# Reading a nanobody interface on an MmcQ/YjbR protein

A tyrosine sits in a loop near the N-terminus of the target, an MmcQ/YjbR family DNA-binding protein from Bacillota. The site runs from this loop across hydrophobic strand residues to a helix.

Target sequence (possibly one domain): METRPYGELPLVFKLCGKVFAELYPEAGNYKITLKCEPTLADLYRRQFTDAVVRGYHCPRALWPYWNTVYFDKVPHDLIKRMIDHSYLEVVKKLTKVQRAGLPQNE

Starting nanobody: QVQLVESGGGSVQAGGSLRLSCAASGNTSSVFGFGWFRQGPGKEREGVASIFFGGIFIYYTDSVKGRFTISQDNAKNTIYLQMNSLKPEDTAMYFCAGLPFSYSGGVITGSRYYWGRGTQVTVSS

A model of the two together, with the target as the first chain:
Amino acid sequence: METRPYGELPLVFKLCGKVFAELYPEAGNYKITLKCEPTLADLYRRQFTDAVVRGYHCPRALWPYWNTVYFDKVPHDLIKRMIDHSYLEVVKKLTKVQRAGLPQNE
Amino acid sequence: QVQLVESGGGSVQAGGSLRLSCAASGNTSSVFGFGWFRQGPGKEREGVASIFFGGIFIYYTDSVKGRFTISQDNAKNTIYLQMNSLKPEDTAMYFCAGLPFSYSGGVITGSRYYWGRGTQVTVSS
């Protein structure tokens, strides 16, 4: 009998109302969708063709800015850097007031 | 391989508190997260709380938000679930799980969660 222990997926993580990560933590479907600077996003997709693809269910206009990463297929230290990068890319889109409300030590 | 041993379960009246512990040992660097799951009588196993990527992401199922807190003590390789304001609906066998990378050292897909044996929590009205 198949089980769905996390209910609805992905698990969505936001910064000031803006998505910065969408996580699929279930075995057999490990992936995370992250924001990425467009040049670097393309570089990752070319370097890791089976593990980094355009954002899952992402509209065509957003393809340059979002990657889905099959994080069990990339070096473990790289996934942490990709997560940090996504946070910072979302911070760029925040207002001055929103930025002032962020924790000083990330 | 990761071994997980739960403790701290028991019986408590509604409104009470319990703290579950999960001692992790073995190759703990091979997991990206740990979680607490529960299975009540006649119900499917459900995720309760999880901690991912060393604490960067924390998940709670809606029915426990504000009442349960997951935490991790890296020095002791122990994951905790603090359960406050317990309700009879929280009665279940609680399992600790380790969520492994399925691609580590060339090993591919089909990896299963690592599971503890569980600890019973019973909340009486």

Numbering is sequential along each chain, not by an antibody scheme. All structures and binding changes here are computed predictions, not laboratory observations. Each mutant is built on the running best and compared with it.

## Ser102Tyr

What happens when this CDR3 serine becomes tyrosine?

Result: The predicted effect is negative. Serine hydrogen-bonds to the target's Asp72, whereas tyrosine only grazes it. The longer side chain probably carries its hydroxyl past the carboxylate. The starting design remains the running best.

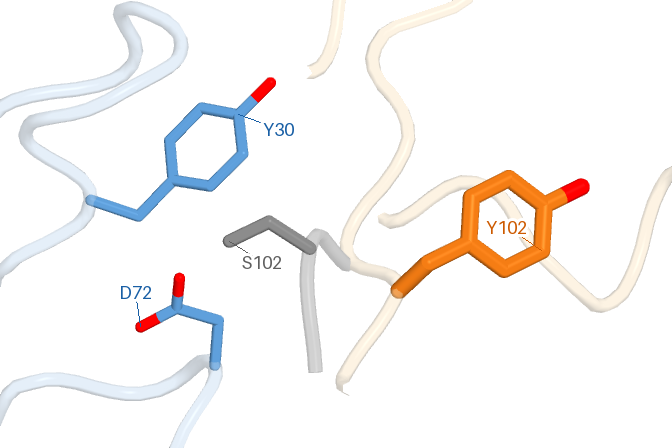
Ser102Tyr beside the target's Tyr30 and Asp72, with the old side chain gray, the new one orange and target residues blue. Here and below, any dashes link polar atoms that lie close in one sampled model; the text follows the consensus of the predictions, so the two can differ.

## Phe32Asp

How does aspartate compare with phenylalanine in CDR1?

Result: The predicted loss is large. Phenylalanine rests against the target's Pro25, Tyr30 and Phe71, and the mutant cannot be placed reliably. A small carboxylate likely suits these rings poorly, covering little surface and costing energy to bury.

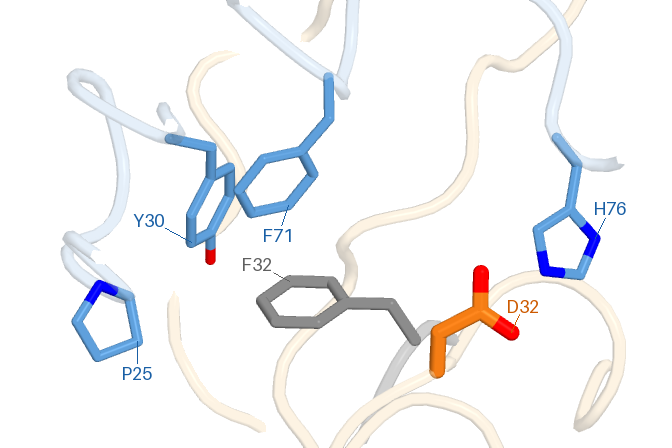
Phe32Asp with the target's Pro25, Tyr30, Phe71 and His76.

## Tyr103Gly, Ser111Phe and Tyr113Arg

What do these CDR3 replacements do together?

Result: The mutant ranks higher and becomes the running best. Arg113 trades a hydrogen bond to the target's Pro25 backbone and contact with Ala27 for a salt bridge with Glu2. Phe111 lies against the target's Met1 and Ala27, while Gly103 gives up most of the tyrosine's contact with Asp72 and Lys73. Hydrogen bonds along the target's N-terminal loop also rearrange. The salt bridge and added nonpolar contact may help, but neither is tested alone.

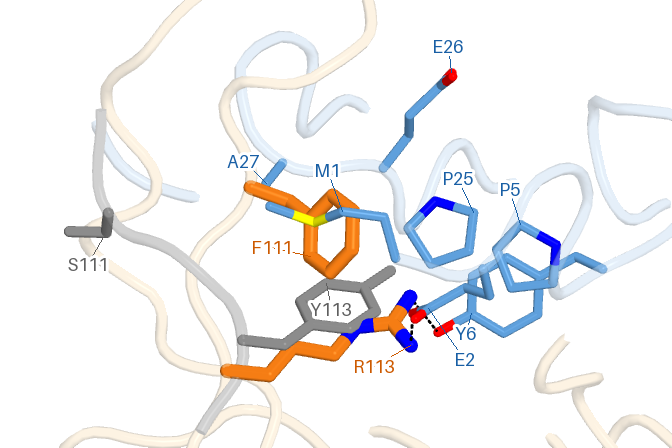
Tyr113Arg and Ser111Phe near the target's Met1, Glu2, Pro25 and Ala27.

## Phe52Val

What follows when this CDR2 ring becomes valine?

Result: The replacement is predicted to diminish binding sharply, and no dependable complex emerges. Phenylalanine spans the target's Tyr6, Leu11, Leu23 and Pro25. Valine is also hydrophobic, but presumably too short to bridge them.

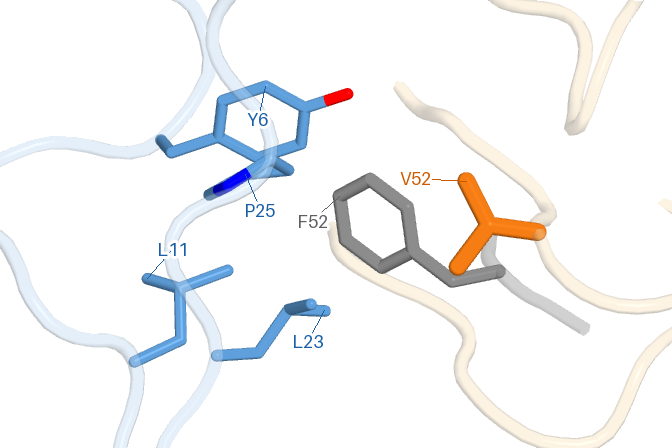
Phe52Val among the target's Tyr6, Leu11, Leu23 and Pro25.

## Phe101Trp, Thr109Asn and Phe111Ser

How does the nanobody fare with this set in CDR3?

Result: There is a predicted gain, and all three replacements are carried forward. Trp101 keeps contact with the target's Phe71 and His76, reaches Ile79 and hydrogen-bonds to His76. Position 109 makes no lasting contact either way, and restoring Ser111 gives up the target's Met1 and Ala27. The larger indole, with its hydrogen-bond donor, is the likeliest contributor, though it is not isolated.

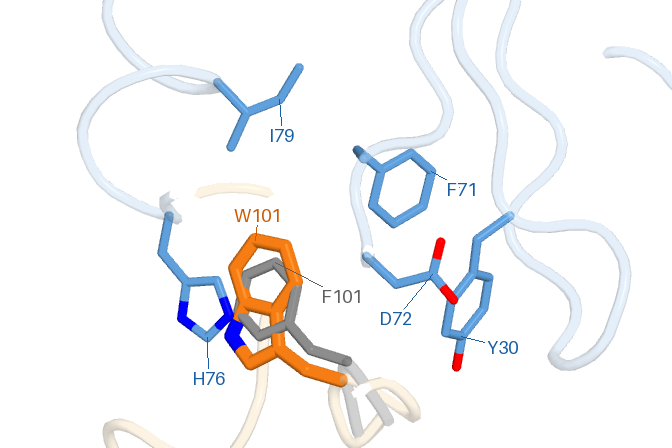
Phe101Trp beside the target's Phe71, His76 and Ile79.

## Phe32Leu

What is the effect of leucine in CDR1?

Result: This mutant ranks lower. Leucine still meets the target's Tyr30 and Phe71 but loses Pro25, which the binder's Leu99 picks up. Hydrophobicity alone seems insufficient: a flat ring probably fits this patch better.

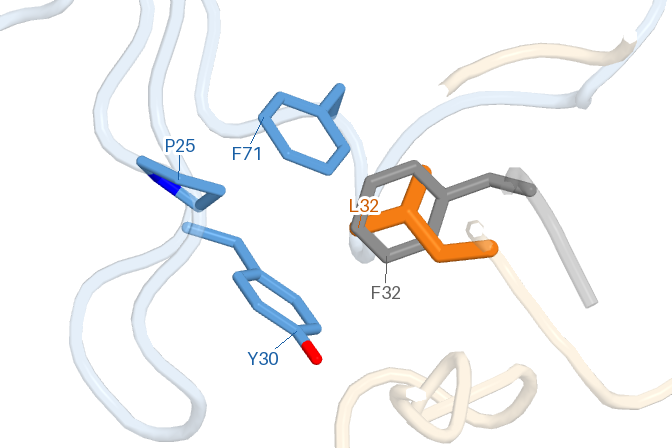
Phe32Leu with the target's Pro25, Tyr30 and Phe71.

## Phe57Gln

How does glutamine perform at this CDR2 position?

Result: The predicted effect is strongly negative, and the binding arrangement becomes uncertain. Phenylalanine sits among the target's Phe13, Phe20, Ala21, Ile32 and Ile83. These nonpolar side chains offer an amide no hydrogen-bond partners, which plausibly explains the loss.

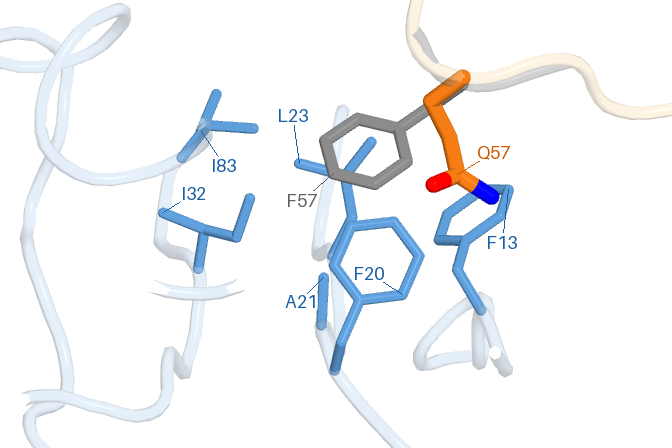
Phe57Gln, overlaid on the earlier design's pose, among the target's Phe13, Phe20, Ala21, Ile32 and Ile83.

## Tyr59Leu, Trp101Ser and Ser102Val

What comes of changing CDR2 and CDR3 together in this way?

Result: The mutant ranks far lower. The nanobody settles differently, and Leu59 touches the target's Leu11 and Phe13 but loses both contact with Tyr6 and the hydrogen bond to its backbone. Ser101 gives up the indole's fit against the target's Phe71, His76 and Ile79, while Val102 adds contact with Asp72. Removing aromatics from separate parts of the interface may compound the cost.

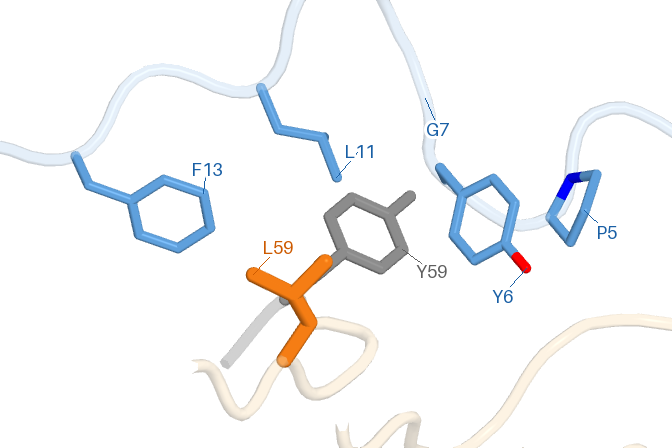
Tyr59Leu near the target's Tyr6, Leu11 and Phe13.

## Phe57Leu

How does leucine perform at the same CDR2 position that took glutamine?

Result: It is predicted to boost binding and joins the running best. Leucine keeps the target's Phe13, Phe20, Ala21 and Ile83 but loses Ile32. The binder's Phe37, Gly47 and Ser50 regain their starting interactions with the target's Pro5 and Tyr6, while the binder's Tyr59 loses its hydrogen bond. A smaller, still nonpolar side chain may let the whole nanobody seat more comfortably.

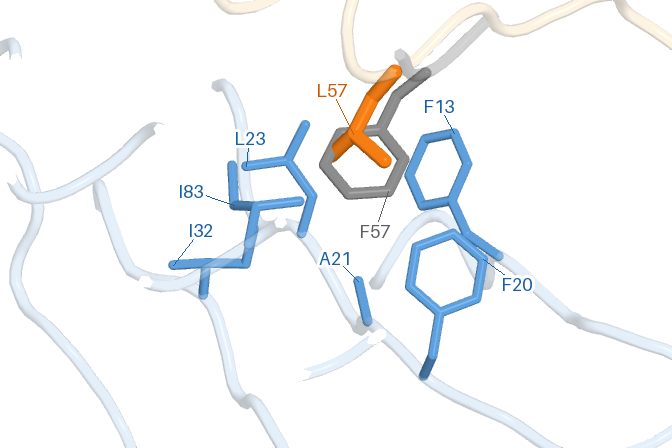
Phe57Leu among the target's Phe13, Phe20, Ala21, Ile32 and Ile83.

## Phe52Tyr, Trp101Phe and Ser104Asp

What do two ring swaps and an added CDR3 charge bring?

Result: They bring a predicted loss. Tyr52 loses the target's Tyr6 and Phe13, and the binder's Ser50 no longer hydrogen-bonds to Tyr6. Phe101 touches the target's Asp72 but lacks the Ile79 contact and the His76 hydrogen bond. Position 104 stays off the interface, so the ring swaps are the likelier causes.

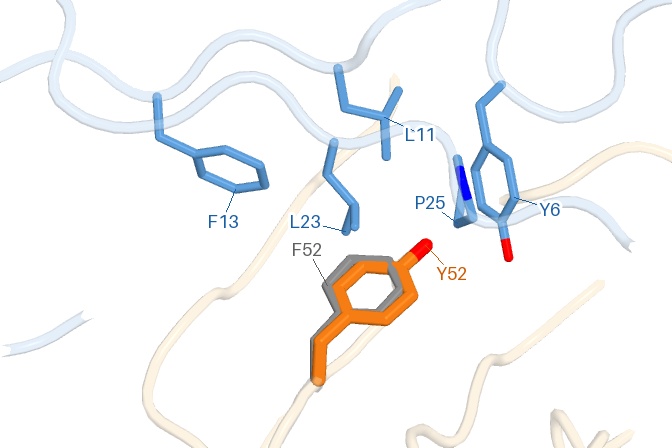
Phe52Tyr with the target's Tyr6, Leu11, Phe13, Leu23 and Pro25.

## Phe32Trp, Phe52Trp and Ser111Lys

How do tryptophans in CDR1 and CDR2 fare alongside a CDR3 lysine?

Result: The combination is predicted to diminish binding. Trp32 leaves the target's Pro25 and Tyr30 for Asp72 and His76, keeping Phe71. Trp52 loses the target's Phe13, and Lys111 finds no stable partner. The nanobody moves, parting its Ser50 and Tyr59 from the target's Tyr6, which suggests the larger rings crowd the fit.

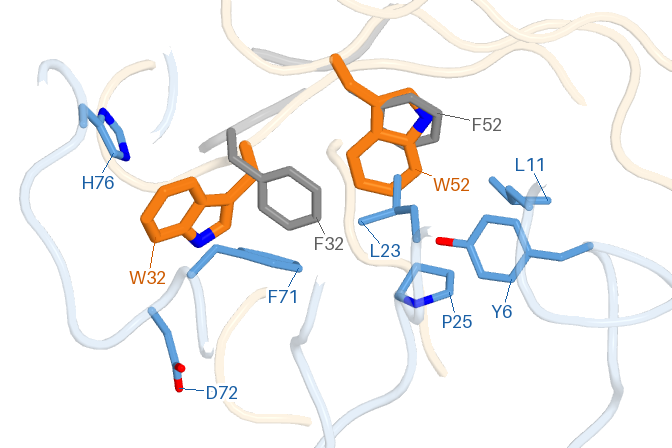
Phe52Trp and Phe32Trp near the target's Tyr6, Leu23, Pro25, Phe71 and His76.

## Phe53Tyr

What does adding a hydroxyl to this CDR2 ring do?

Result: The design ranks lower. Tyrosine hydrogen-bonds to the target's Asp84 and the backbone of Lys80 and keeps Ile83, but abandons Leu23, Phe71 and Ile79. The hydroxyl appears to draw the ring toward polar partners that do not repay the lost hydrophobic contact.

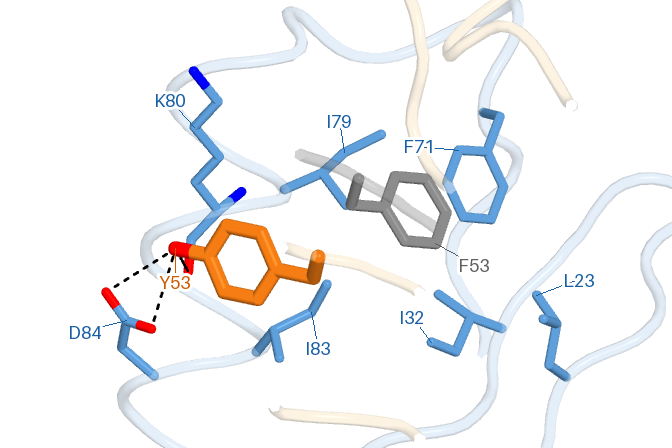
Phe53Tyr with the target's Leu23, Phe71, Ile79, Lys80, Ile83 and Asp84.

## Leu57Phe, Tyr59Met and Pro100Asp

What if phenylalanine returns to CDR2 along with these other replacements?

Result: The predicted loss is severe, with no trustworthy placement. In the running best, Leu57 and Tyr59 cover the target's strands around Phe13, and Pro100 hydrogen-bonds through its backbone to the target's Tyr30. Phe57 allowed a defined complex earlier, so losing the tyrosine ring or proline's rigidity may contribute, but the causes cannot be separated.

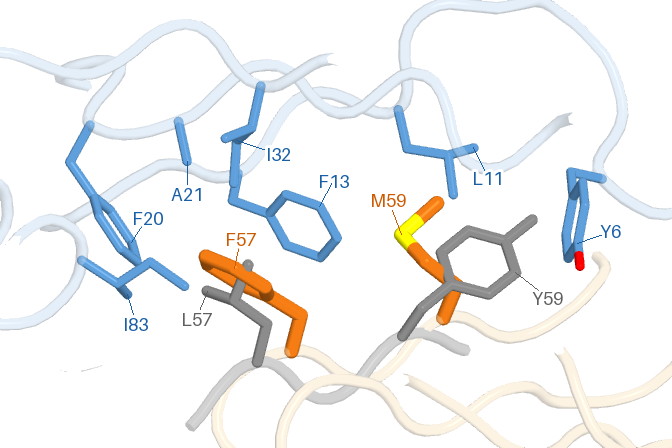
Leu57Phe and Tyr59Met near the target's Tyr6, Leu11, Phe13, Phe20 and Ile83.

## Phe52Tyr, Tyr59Val and Arg113Phe

How does this redistribution of aromatics across CDR2 and CDR3 fare?

Result: Its predicted effect is negative. Tyr52 again loses the target's Tyr6 and Phe13, and Val59 retains only Phe13. Phe113 lies against the target's Pro5 and Tyr6, which the arginine by now merely brushes. That apparently does not compensate for CDR2 loosening its hold on the target's Tyr6.

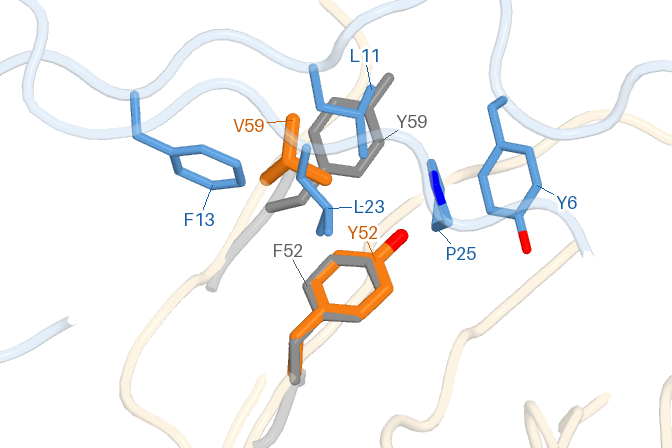
Phe52Tyr and Tyr59Val with the target's Tyr6, Leu11, Phe13, Leu23 and Pro25.

## Trp101Ala, Ser111His and Arg112Met

Where does this CDR3 combination rank?

Result: It ranks lower than the running best. Ala101 cannot reach the target's Phe71, His76 or Ile79. Positions 111 and 112 have at most fleeting contact before and after, so the missing indole is the most plausible cause.

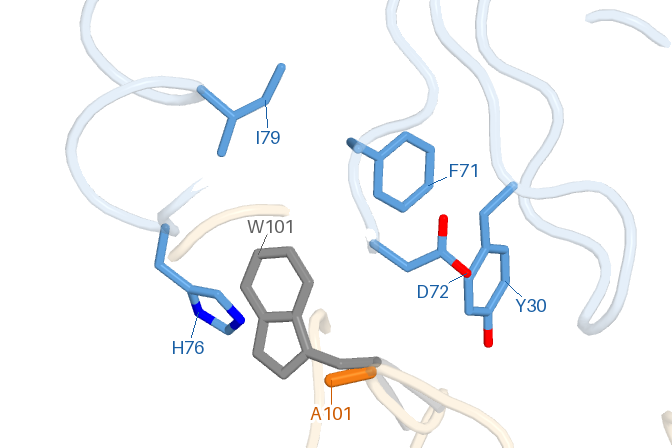
Trp101Ala beside the target's Phe71, His76 and Ile79.

## Phe32Tyr, Pro100Phe and Trp101Lys

What results from pairing a CDR1 tyrosine with these CDR3 replacements?

Result: The set is predicted to diminish binding. Tyr32 loses the target's Pro25 and extends toward Asp72 and His76. Phe100 keeps the hydrogen bond to the target's Tyr30, which uses the binder's backbone. Lys101 only skims the target's Tyr30 and Asp72, forming no salt bridge to make up for the indole.

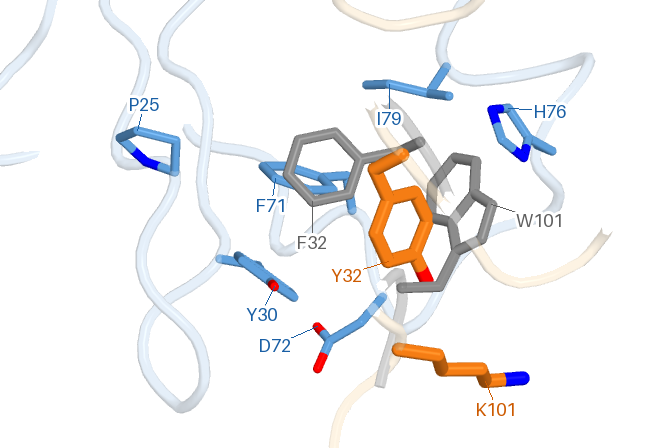
Phe32Tyr and Trp101Lys near the target's Pro25, Tyr30, Phe71, Asp72 and His76.

## Phe53Lys, Gly103Ala and Arg113Leu

How does a CDR2 lysine fare with two nonpolar replacements in CDR3?

Result: The mutant ranks much lower. Lys53 forms a salt bridge with the target's Asp84 but, like Tyr53, leaves Leu23, Phe71 and Ile79. Ala103 and Leu113 lose what were only marginal contacts. The vacated hydrophobic patch probably outweighs the new charge pair, although the lysine is not tested alone.

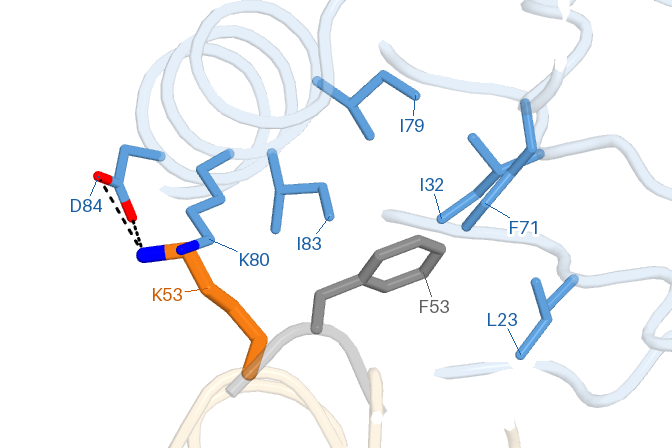
Phe53Lys with the target's Leu23, Phe71, Ile79, Lys80, Ile83 and Asp84.

## Phe52Tyr, Trp101Tyr and Arg113Ala

What do tyrosines in CDR2 and CDR3 do when arginine is also trimmed?

Result: The outcome is a predicted loss. Tyr52 once more loses the target's Tyr6 and Phe13, perhaps because its hydroxyl fits poorly there. Tyr101 touches the target's Phe71, Asp72 and His76 without reaching Ile79 or hydrogen-bonding to His76. Ala113 sits clear of the target.

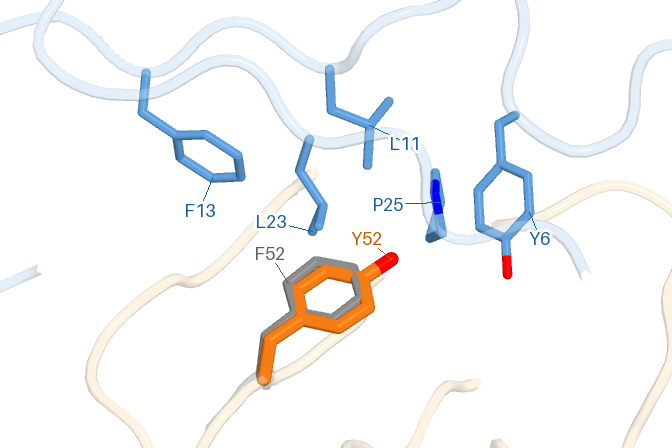
Phe52Tyr among the target's Tyr6, Leu11, Phe13, Leu23 and Pro25.

## The overall best

The best design carries Phe57Leu, Phe101Trp, Tyr103Gly, Thr109Asn and Tyr113Arg. It ranks far higher than the start, with a confidently predicted interface.

Final sequence: QVQLVESGGGSVQAGGSLRLSCAASGNTSSVFGFGWFRQGPGKEREGVASIFFGGILIYYTDSVKGRFTISQDNAKNTIYLQMNSLKPEDTAMYFCAGLPWSGSGGVINGSRRYWGRGTQVTVSS

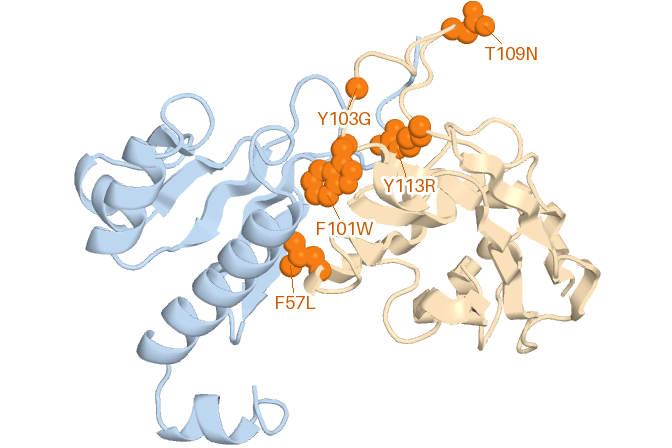
The final complex, with the target pale blue, the binder pale orange and side chains that differ from the start as orange spheres.

## What this target wants

The predictions favor a largely hydrophobic interface with closely matched side chains. Phenylalanine is preferred at binder position 32, against the target's Pro25, Tyr30 and Phe71; at 52, between its Tyr6 and strands; and at 53, against its Leu23, Phe71, Ile79 and Ile83. At binder position 57, leucine ranks above phenylalanine, and glutamine far below it.

With less certainty, since they change only in combinations, the predictions favor the binder's Tyr59 against the target's Tyr6, Leu11 and Phe13, and its Trp101 against the target's Phe71, His76 and Ile79. The binder's Phe37, Gly47 and Ser50 hold the target's N-terminal loop, while Gly103, Asn109 and Arg113 have no established individual benefit.

The predictions argue against putting charges or amides into the hydrophobic patches, shrinking or enlarging the three phenylalanines, and trading nonpolar contact for a polar bond to the target's Asp84.